User: The target is a DUF1854 domain-containing protein from the PVC group: MSTKTDAASLDFELFRREDGRLVMRRDENGKLTEVPLRIACCFPWSLREEFISLRDDKGRELALVEKLSQLKPDTRQLVEEELNSAFFVPRIRELLSIERQAELFLWRVETDSGPRSFLTGHDEHPRTLPNGRILIKDVSNDLYLIENPKELSAKSWKLLWAYLD

The starting design is a 66-residue minibinder: PPRVPVVDREDLEYLARNFPDGPRILRRLAASASAASGSPAPDPRVRIFGGEIDEAVIELFLEVLR

This is the structural model for those sequences.
């Protein structure tokens, strides 16, 4: 049996308990144990499918999943569902306008949670993340995400292009 | 031209606020990034910031925790 920490931690089963909690079932010296989980993504913006920490209610790490692709499909789906509910950020579907207002820029966008308007500063540019997504931080430190920039409409792309590098 | 970093600064700030063991996790990321590149780099920290992650970055991370 391998003694690698991550390999040993991937030798477990997850299931959803009747109260809605995600629970880890694992074999500890011949005994099955069941531990309620809290899931935390270590790099939620750049690497949301890597380095997922599975922790108990006391915050102790039970396993670190380096890549979600290493999990069985059913287990992966449970983890992804939990992560999506924990890390909400409005996802921009369309850019409607970007207007200069003195030292700020007023963005009007459509998101997956409805229309939004926000202000960005001169020194806060949209940033392309390693996975190709674009992250925008407004003056209130709220975050907005463009999930698939290549799927933006021509109008949206023309507006956005002026603010990339 | 600037390189796209392996992780964004928003991820580092989040990690600093929410993970007391953030430095260990960063070292795991560096090791994973080095292996994925296929380069026999002596220091697995080379790939995290479009370059290397070093002790100065780790210490800055620790100061964010304070």
């Amino acid at each position: 049996m391998s003694t690698k920490t991550d390999a040993a931690s991937l030798d477990f089963e997850l299931f959803r308990r009747e109260d809605g909690r995600l629970v880890m079932r694992r074999d500890e010296n011949g005994k099955l144990t069941e531990v309620p989980l809290r899931i935390a993504c270590c790099f939620p913006w750049s690497l949301r499918e890597e380095f997922i920490s599975l922790r108990d209610d006391k915050g102790r790490e039970l396993a670190l999943v380096e890549k979600l692709s290493q999990l069985k499909p059913d287990t992966r789906q449970l983890v992804e569902e939990e992560l999506n509910s924990a890390f909400f950020v409005p996802r921009i579907r369309e850019l409607l306008s970007i207007e200069r207002q003195a030292e700020l820029f007023l963005w009007r966008v459509e998101t997956d949670s409805g229309p939004r308007s926000f202000l960005t500063g001169h020194d806060e540019h949209p940033r392309t993340l390693p996975n190709g997504r674009i992250l925008i931080k407004d003056v209130s430190n709220d975050l907005y995400l463009i999930e698939n920039p290549k799927e933006l409409s021509a109008k949206s792309w023309k507006l956005l292009w002026a603010y990339l590098d | 031209p600037p390189r796209v970093p392996v992780v964004d600064r928003e991820d580092l700030e989040y990690l600093a606020r929410n993970f007391p063991d953030g430095p260990r996790i960063l070292r795991r990321l560096a090791a994973s990034a080095s292996a994925a590149s296929g380069s026999p780099a002596p220091d697995p920290r080379v790939r995290i910031f479009g370059g290397e992650i070093d002790e100065a970055v780790i210490e800055l991370f620790l100061e964010v925790l304070r």

How does it sit on the target?

Expert: All structures and outcomes here are predictions, not experimental measurements. Binder L15, I25, L26 and L29, from helices 1 and 2, gather around target F43. Binder D11 hydrogen-bonds to the target loop at W45 and S46, while binder D8, E10, R24 and R28 form salt bridges with target R127, K137, E61 and E66, respectively.

User: With that as the template, what does N18P/S32R/P42T do?

Expert: It comes out far behind in the prediction, with no reliable placement on the target. Binder N18 and S32 only graze the target in the template, and P42 makes no stable contact. Proline may disrupt helix 1, though the mutations are not separated.

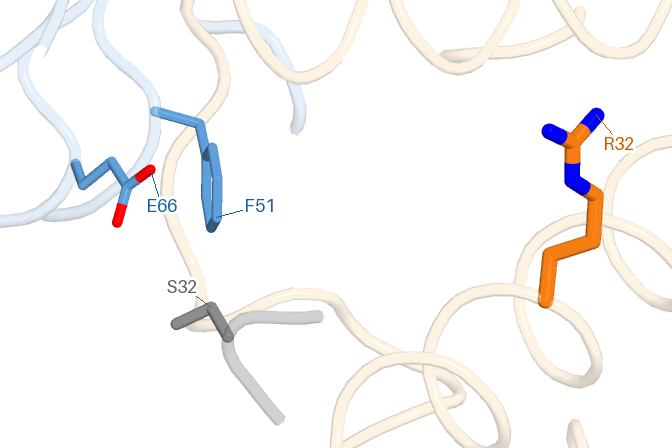
S32R overlaid on the template's pose near target F51 and E66, with the old side chain gray, the new one orange and target residues blue. Throughout, dashed lines are the polar contacts of just the one model drawn; the discussion ignores those that don't recur across predictions.

User: What about E10D?

Expert: The predicted effect is negative. In helix 1, binder E10 lies against target L135 and K137. Aspartate keeps the salt bridge to target K137 and adds one to R127, but loses that packing, which suggests that glutamate's length matters as well as its charge.

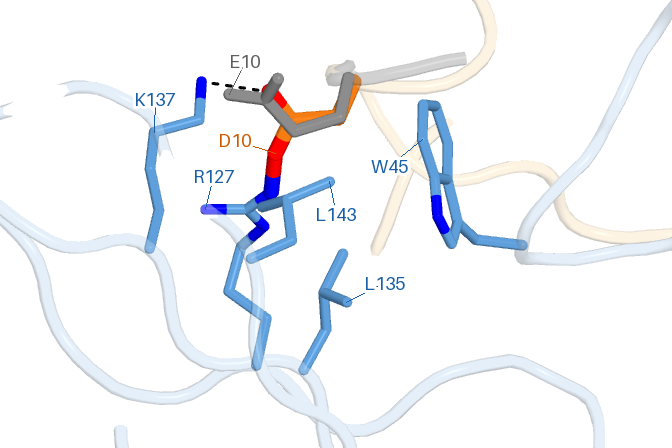
E10D beside target R127, L135 and K137.

User: And R9E/E10Q/E13Y/R24T?

Expert: This design falls far behind, and its position is uncertain. It removes the binder charges that pair with target K137 and E61, a plausible cost, although no single mutation can be blamed.

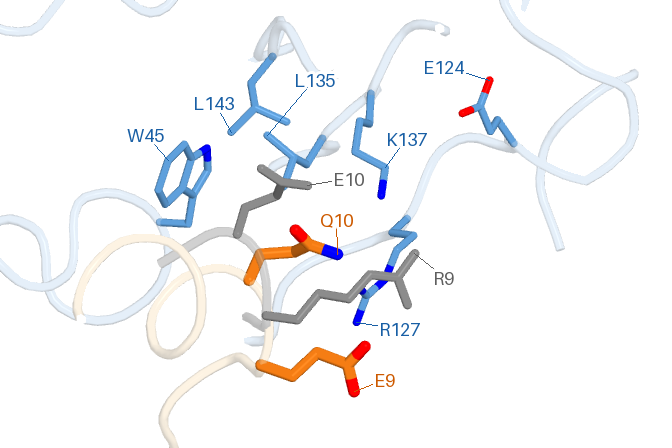
E10Q and R9E near target E124, R127 and K137.

User: How does D8E/E10R/F19L fare?

Expert: The predicted effect is strongly negative, leaving no dependable pose. E10R would put a positive charge beside target K137, D8E lengthens the partner of target R127, and F19L removes a ring from target A40 and C42. Any of these could contribute.

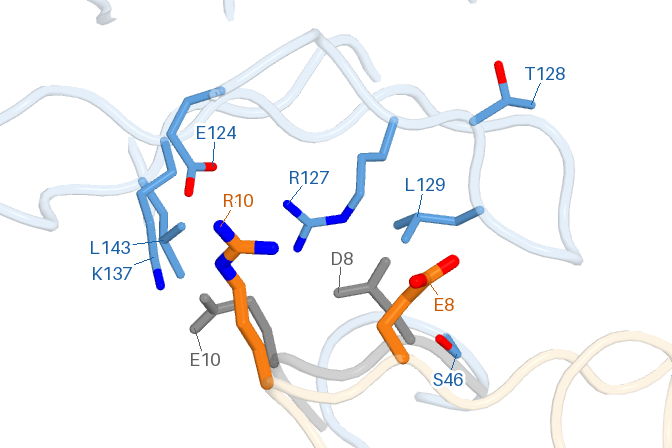
E10R and D8E overlaid on the template's pose near target S46, R127 and K137.

User: What happens with E10V/D11V/R28Y?

Expert: It lands far behind, without a clear docking position. Valine cannot reproduce the salt bridge of binder E10 or the side-chain hydrogen bonds of D11, and tyrosine lacks the charge that links binder R28 to target D6 and E66.

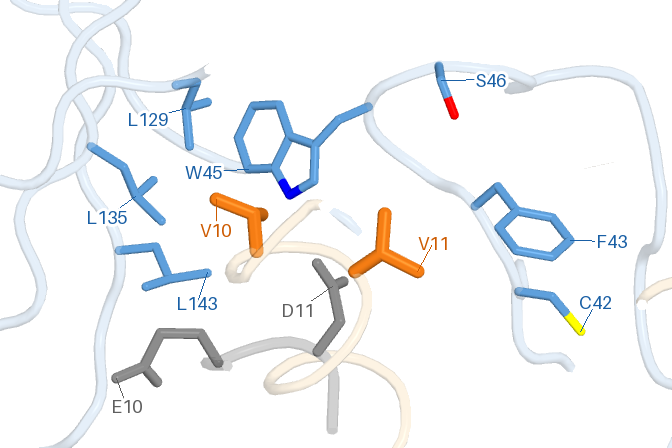
D11V and E10V near target W45, S46 and L135.

User: And D8E/F19M/D21L/L26M?

Expert: The prediction puts it far behind and cannot place it reliably. Removing binder D21 should ease repulsion from target E61, but reshaping binder D8, F19 and L26 may spoil the fit against target R127, C42 and F43.

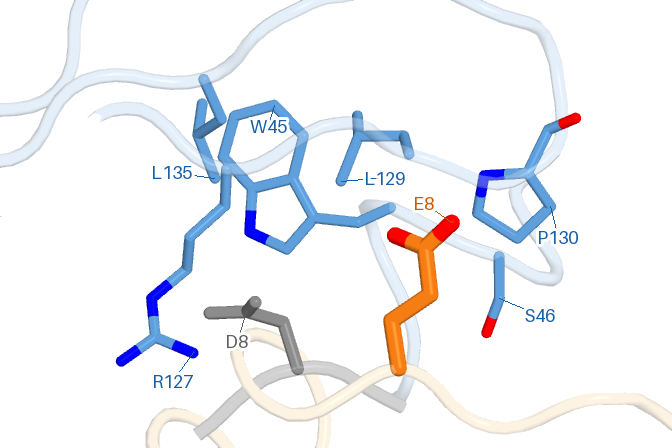
D8E near target S46, R127 and L129.

User: What does R24E do alone?

Expert: It comes out behind, with an uncertain pose. Binder R24, in helix 2, pairs with target E61, so reversing its charge probably turns attraction into repulsion.

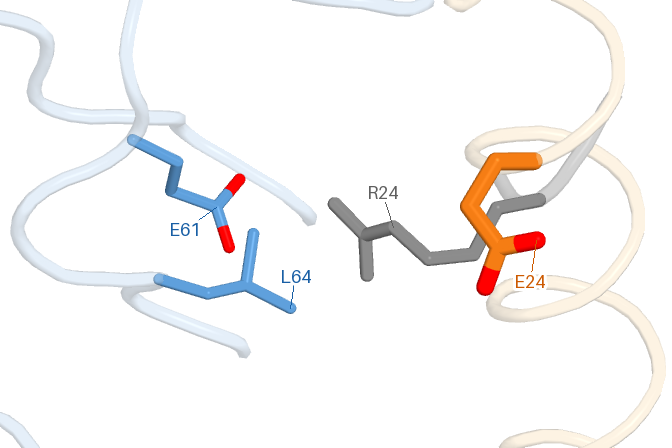
R24E beside target E61 and L64.

User: How about P5D/R9Q/R24Y/I25Q?

Expert: The predicted effect is large and negative, and no trustworthy pose emerges. I25Q would bring a polar amide against target C42 and F43, while R24Y gives up the charge facing target E61. Both are possible causes.

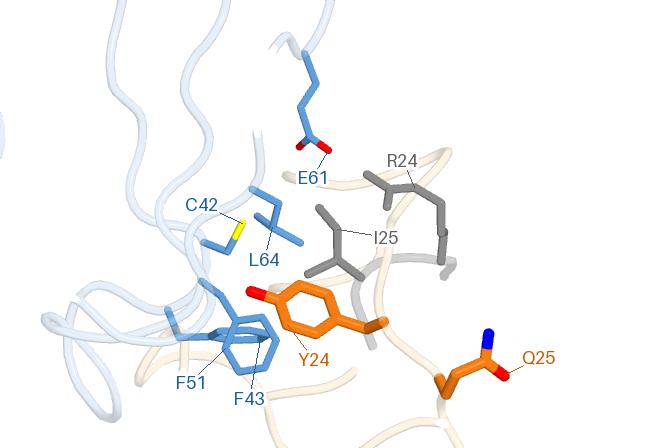
I25Q and R24Y overlaid on the template's pose near target C42, F43 and E61.

User: And R9Y/E10L/F19L?

Expert: This one trails far behind, with no settled placement. Leucine at binder position 10 offers packing but no charge for target K137. The changes facing target R127 and A40 may add to the loss.

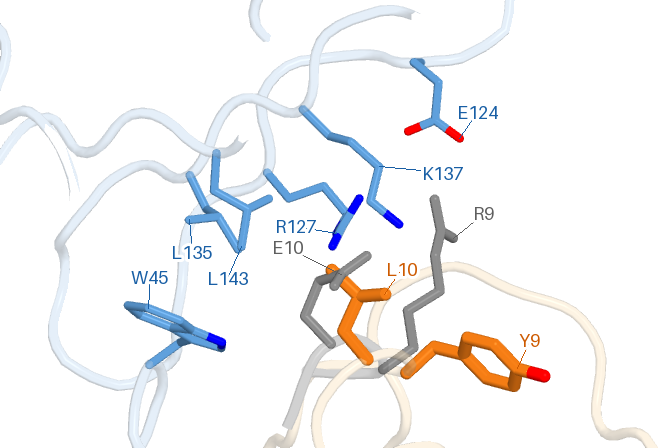
E10L and R9Y overlaid on the template's pose near target R127, L135 and K137.

User: What about D11L by itself?

Expert: It comes out far behind in the prediction and has no reliable pose. Binder D11 hydrogen-bonds to the backbone of target W45 and S46 and to the S46 side chain. Leucine's side chain can make none of these bonds, so this polar anchor appears important.

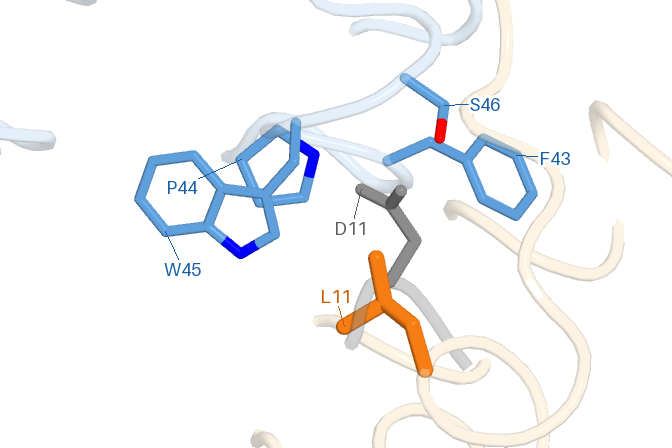
D11L overlaid on the template's pose near target F43, W45 and S46.

User: What does V4I/Y14N/S32R/A56N do?

Expert: The predicted effect is positive, and this design becomes the template. Binder Y14 rests on target P44 and F87, whereas N14 keeps the P44 contact and hydrogen-bonds to the backbone of target C41 and C42. Binder R32 reaches farther than serine, pairing with target E50 and lying against F51 and K67, despite the latter's like charge.

Binder I4 and N56 make no stable contact. Elsewhere, binder I25 gains target F51 and binder R24 loses its salt bridge. The new polar contacts may explain the gain, but the credit cannot be divided.

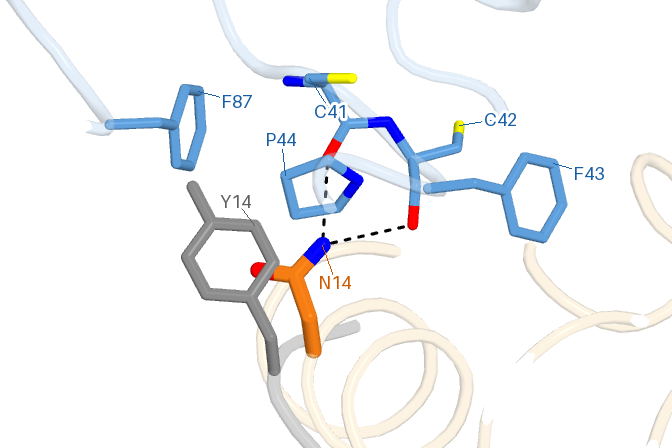
Y14N among target C41, C42, P44 and F87.

User: And E13R/N14S/I48V/L65A?

Expert: It comes out about level, so the template stays. Binder S14 loses the backbone hydrogen bonds, and R13 sits near the like charge of target K137. Perhaps in compensation, binder R24 regains target E61 and binder R32 bonds to the backbone of target E66. Binder positions 48 and 65 make no lasting contact.

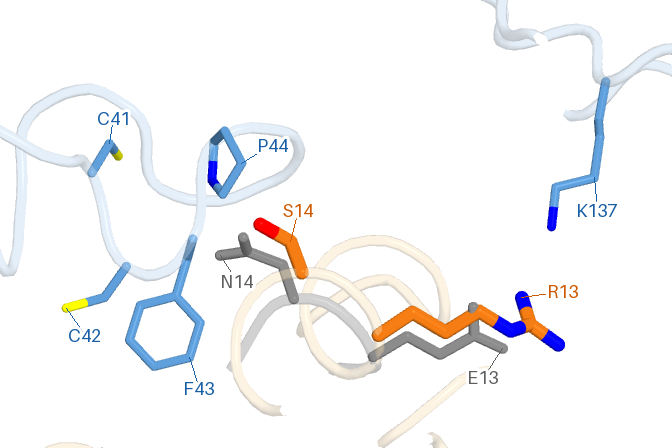
N14S and E13R near target C41, C42 and K137.

User: How does R9Y/E10W/L15N/F19H fare?

Expert: It drops far behind, with no convincing pose. In the template, binder R9 and E10 pair with target E124 and K137, while binder L15 and F19 cover the patch around target C42. Removing both charges and making that cover more polar could each hurt.

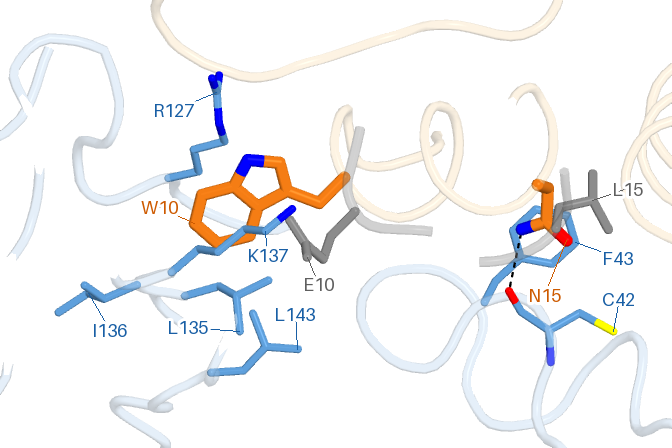
E10W and L15N near target C42, F43, L135 and K137.

User: What about L12A/N14Y/G51V?

Expert: It comes out ahead in the prediction and becomes the template. Binder Y14 trades the backbone hydrogen bonds for packing against target P44 and F87, and positions 12 and 51 have no stable contact before or after. Elsewhere, binder V6 gains target P130 and binder R24 regains target E61, while binder N18 and F19 lose contacts. These mixed shifts do not clearly explain the gain.

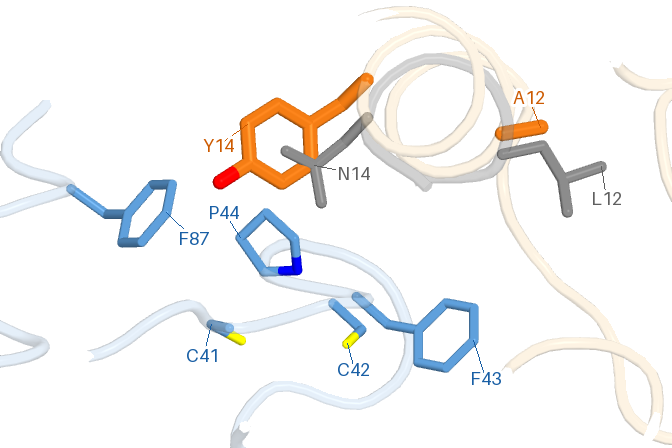
N14Y and L12A with target C42, P44 and F87.

User: And V6T/D8E/R9Y/E10S?

Expert: The predicted effect is strongly negative. Binder positions 8, 9 and 10 lose their salt bridges to target R127, E124 and K137, and binder T6 lets go of target P130. Although binder E8 keeps its charge, it merely rests against target S46. Dismantling this charged network is the likely cost.

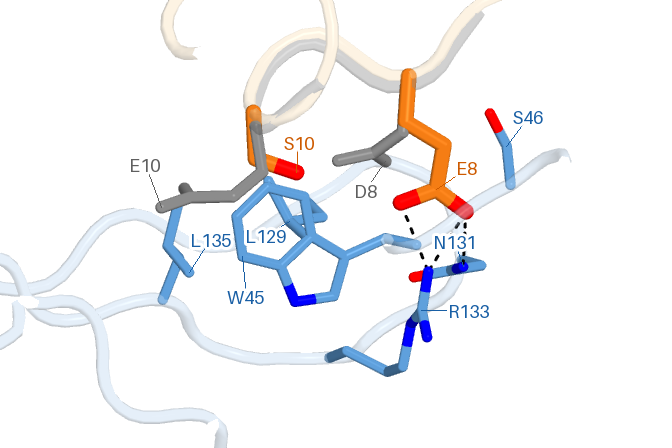
D8E and E10S near target W45, S46 and L129, with the old binder overlaid on the new pose.

User: What happens with E10R/D11G/L26A?

Expert: It falls far behind and cannot be placed with confidence. It reverses the charge facing target K137, deletes the side chain anchoring target W45 and S46, and trims a contact with target F43. Their separate costs are unknown.

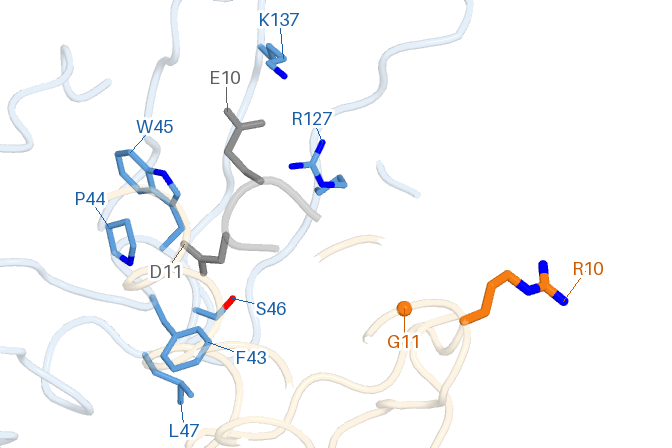
E10R and D11G overlaid on the template's pose near target W45, S46 and K137.

User: And E10F alone?

Expert: The prediction leaves it far behind. The ring still touches target W45 and L135, but loses L143 and the K137 salt bridge. Neighboring binder D8, R9 and D11 also lose contacts. Hydrophobic bulk apparently cannot replace glutamate's combination of reach and charge.

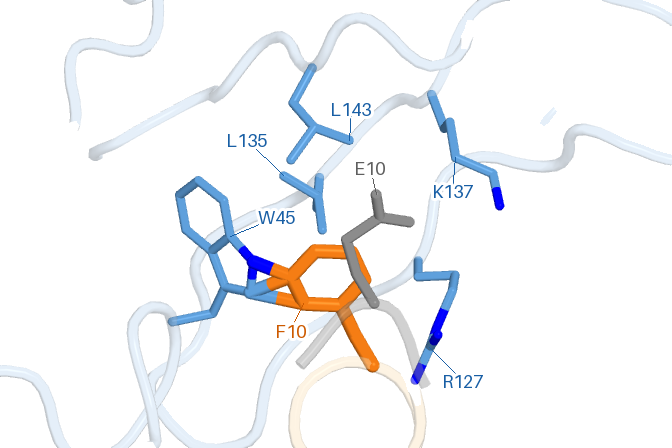
E10F among target W45, L135, K137 and L143.

User: What does L29E do?

Expert: Its predicted effect is large and negative, with no dependable pose. Binder L29, in helix 2, nestles against target F43, L47 and F51, where burying a carboxylate is probably costly.

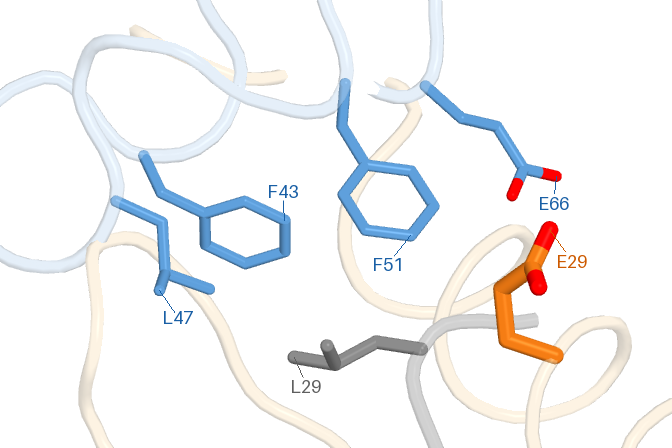
L29E overlaid on the template's pose near target F43, L47 and F51.

User: How about Y14N on its own?

Expert: It comes out ahead and becomes the template. Binder N14 gives up tyrosine's packing against target P44 and F87 and hydrogen-bonds to the backbone of target C41 and C42. Binder N18 gains a backbone hydrogen bond to target R55, and binder F19 reaches target C41, although binder E10 loses target W45 and binder R32 its backbone bond to target E66.

This isolated comparison favors the small amide. It also suggests that L12A/N14Y/G51V gains through L12A, G51V or both, despite the tyrosine.

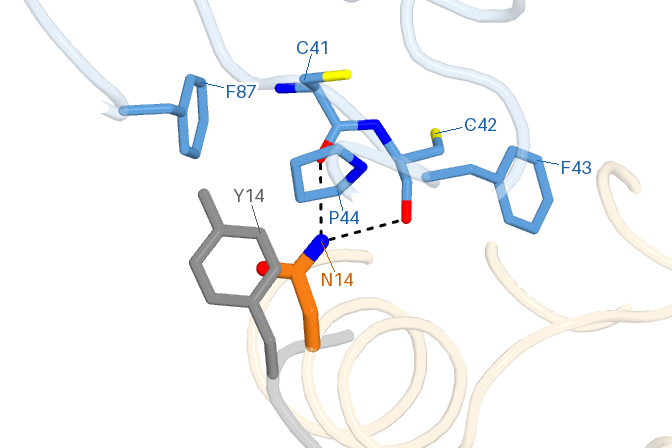
Y14N beside target C41, C42, P44 and F87.

User: Which design is best overall?

Expert: The one carrying V4I/L12A/Y14N/S32R/G51V/A56N, which comes out far ahead of the start and has a confidently predicted interface.

Its sequence is: PPRIPVVDREDAENLARNFPDGPRILRRLAARASAASGSPAPDPRVRIFGVEIDENVIELFLEVLR

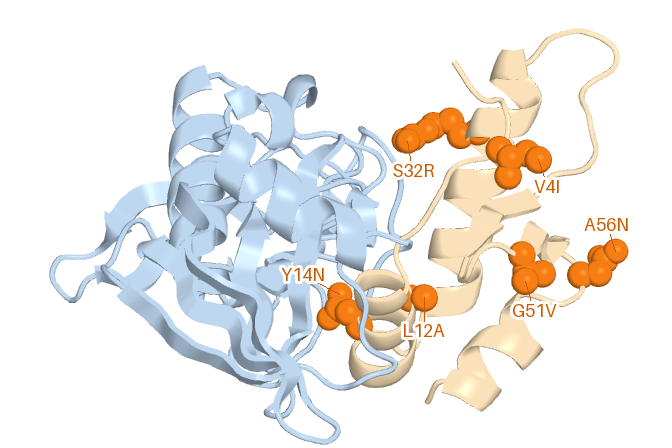
The final complex, with the target pale blue, the binder pale orange and side chains that differ from the start as orange spheres.

User: What does this target want from a binder?

Expert: The predictions favor a hydrophobic center edged by well-fitted polar groups. Single mutations support glutamate at binder position 10 for target L135 and K137, aspartate at 11 for target W45 and S46, asparagine at 14 for the backbone of target C41 and C42, and leucine at 29 for target F43, L47 and F51.

With less certainty, contacts and combined mutations favor nonpolar binder L15, F19, I25 and L26 around target C42 and F43. They also favor binder D8 and R9 opposite target R127 and E124, and binder R28 and R32 near target E66 and E50.

The predictions argue against shortening binder E10 or removing its charge, making D11 hydrophobic, and placing an acid at binder position 24 or 29.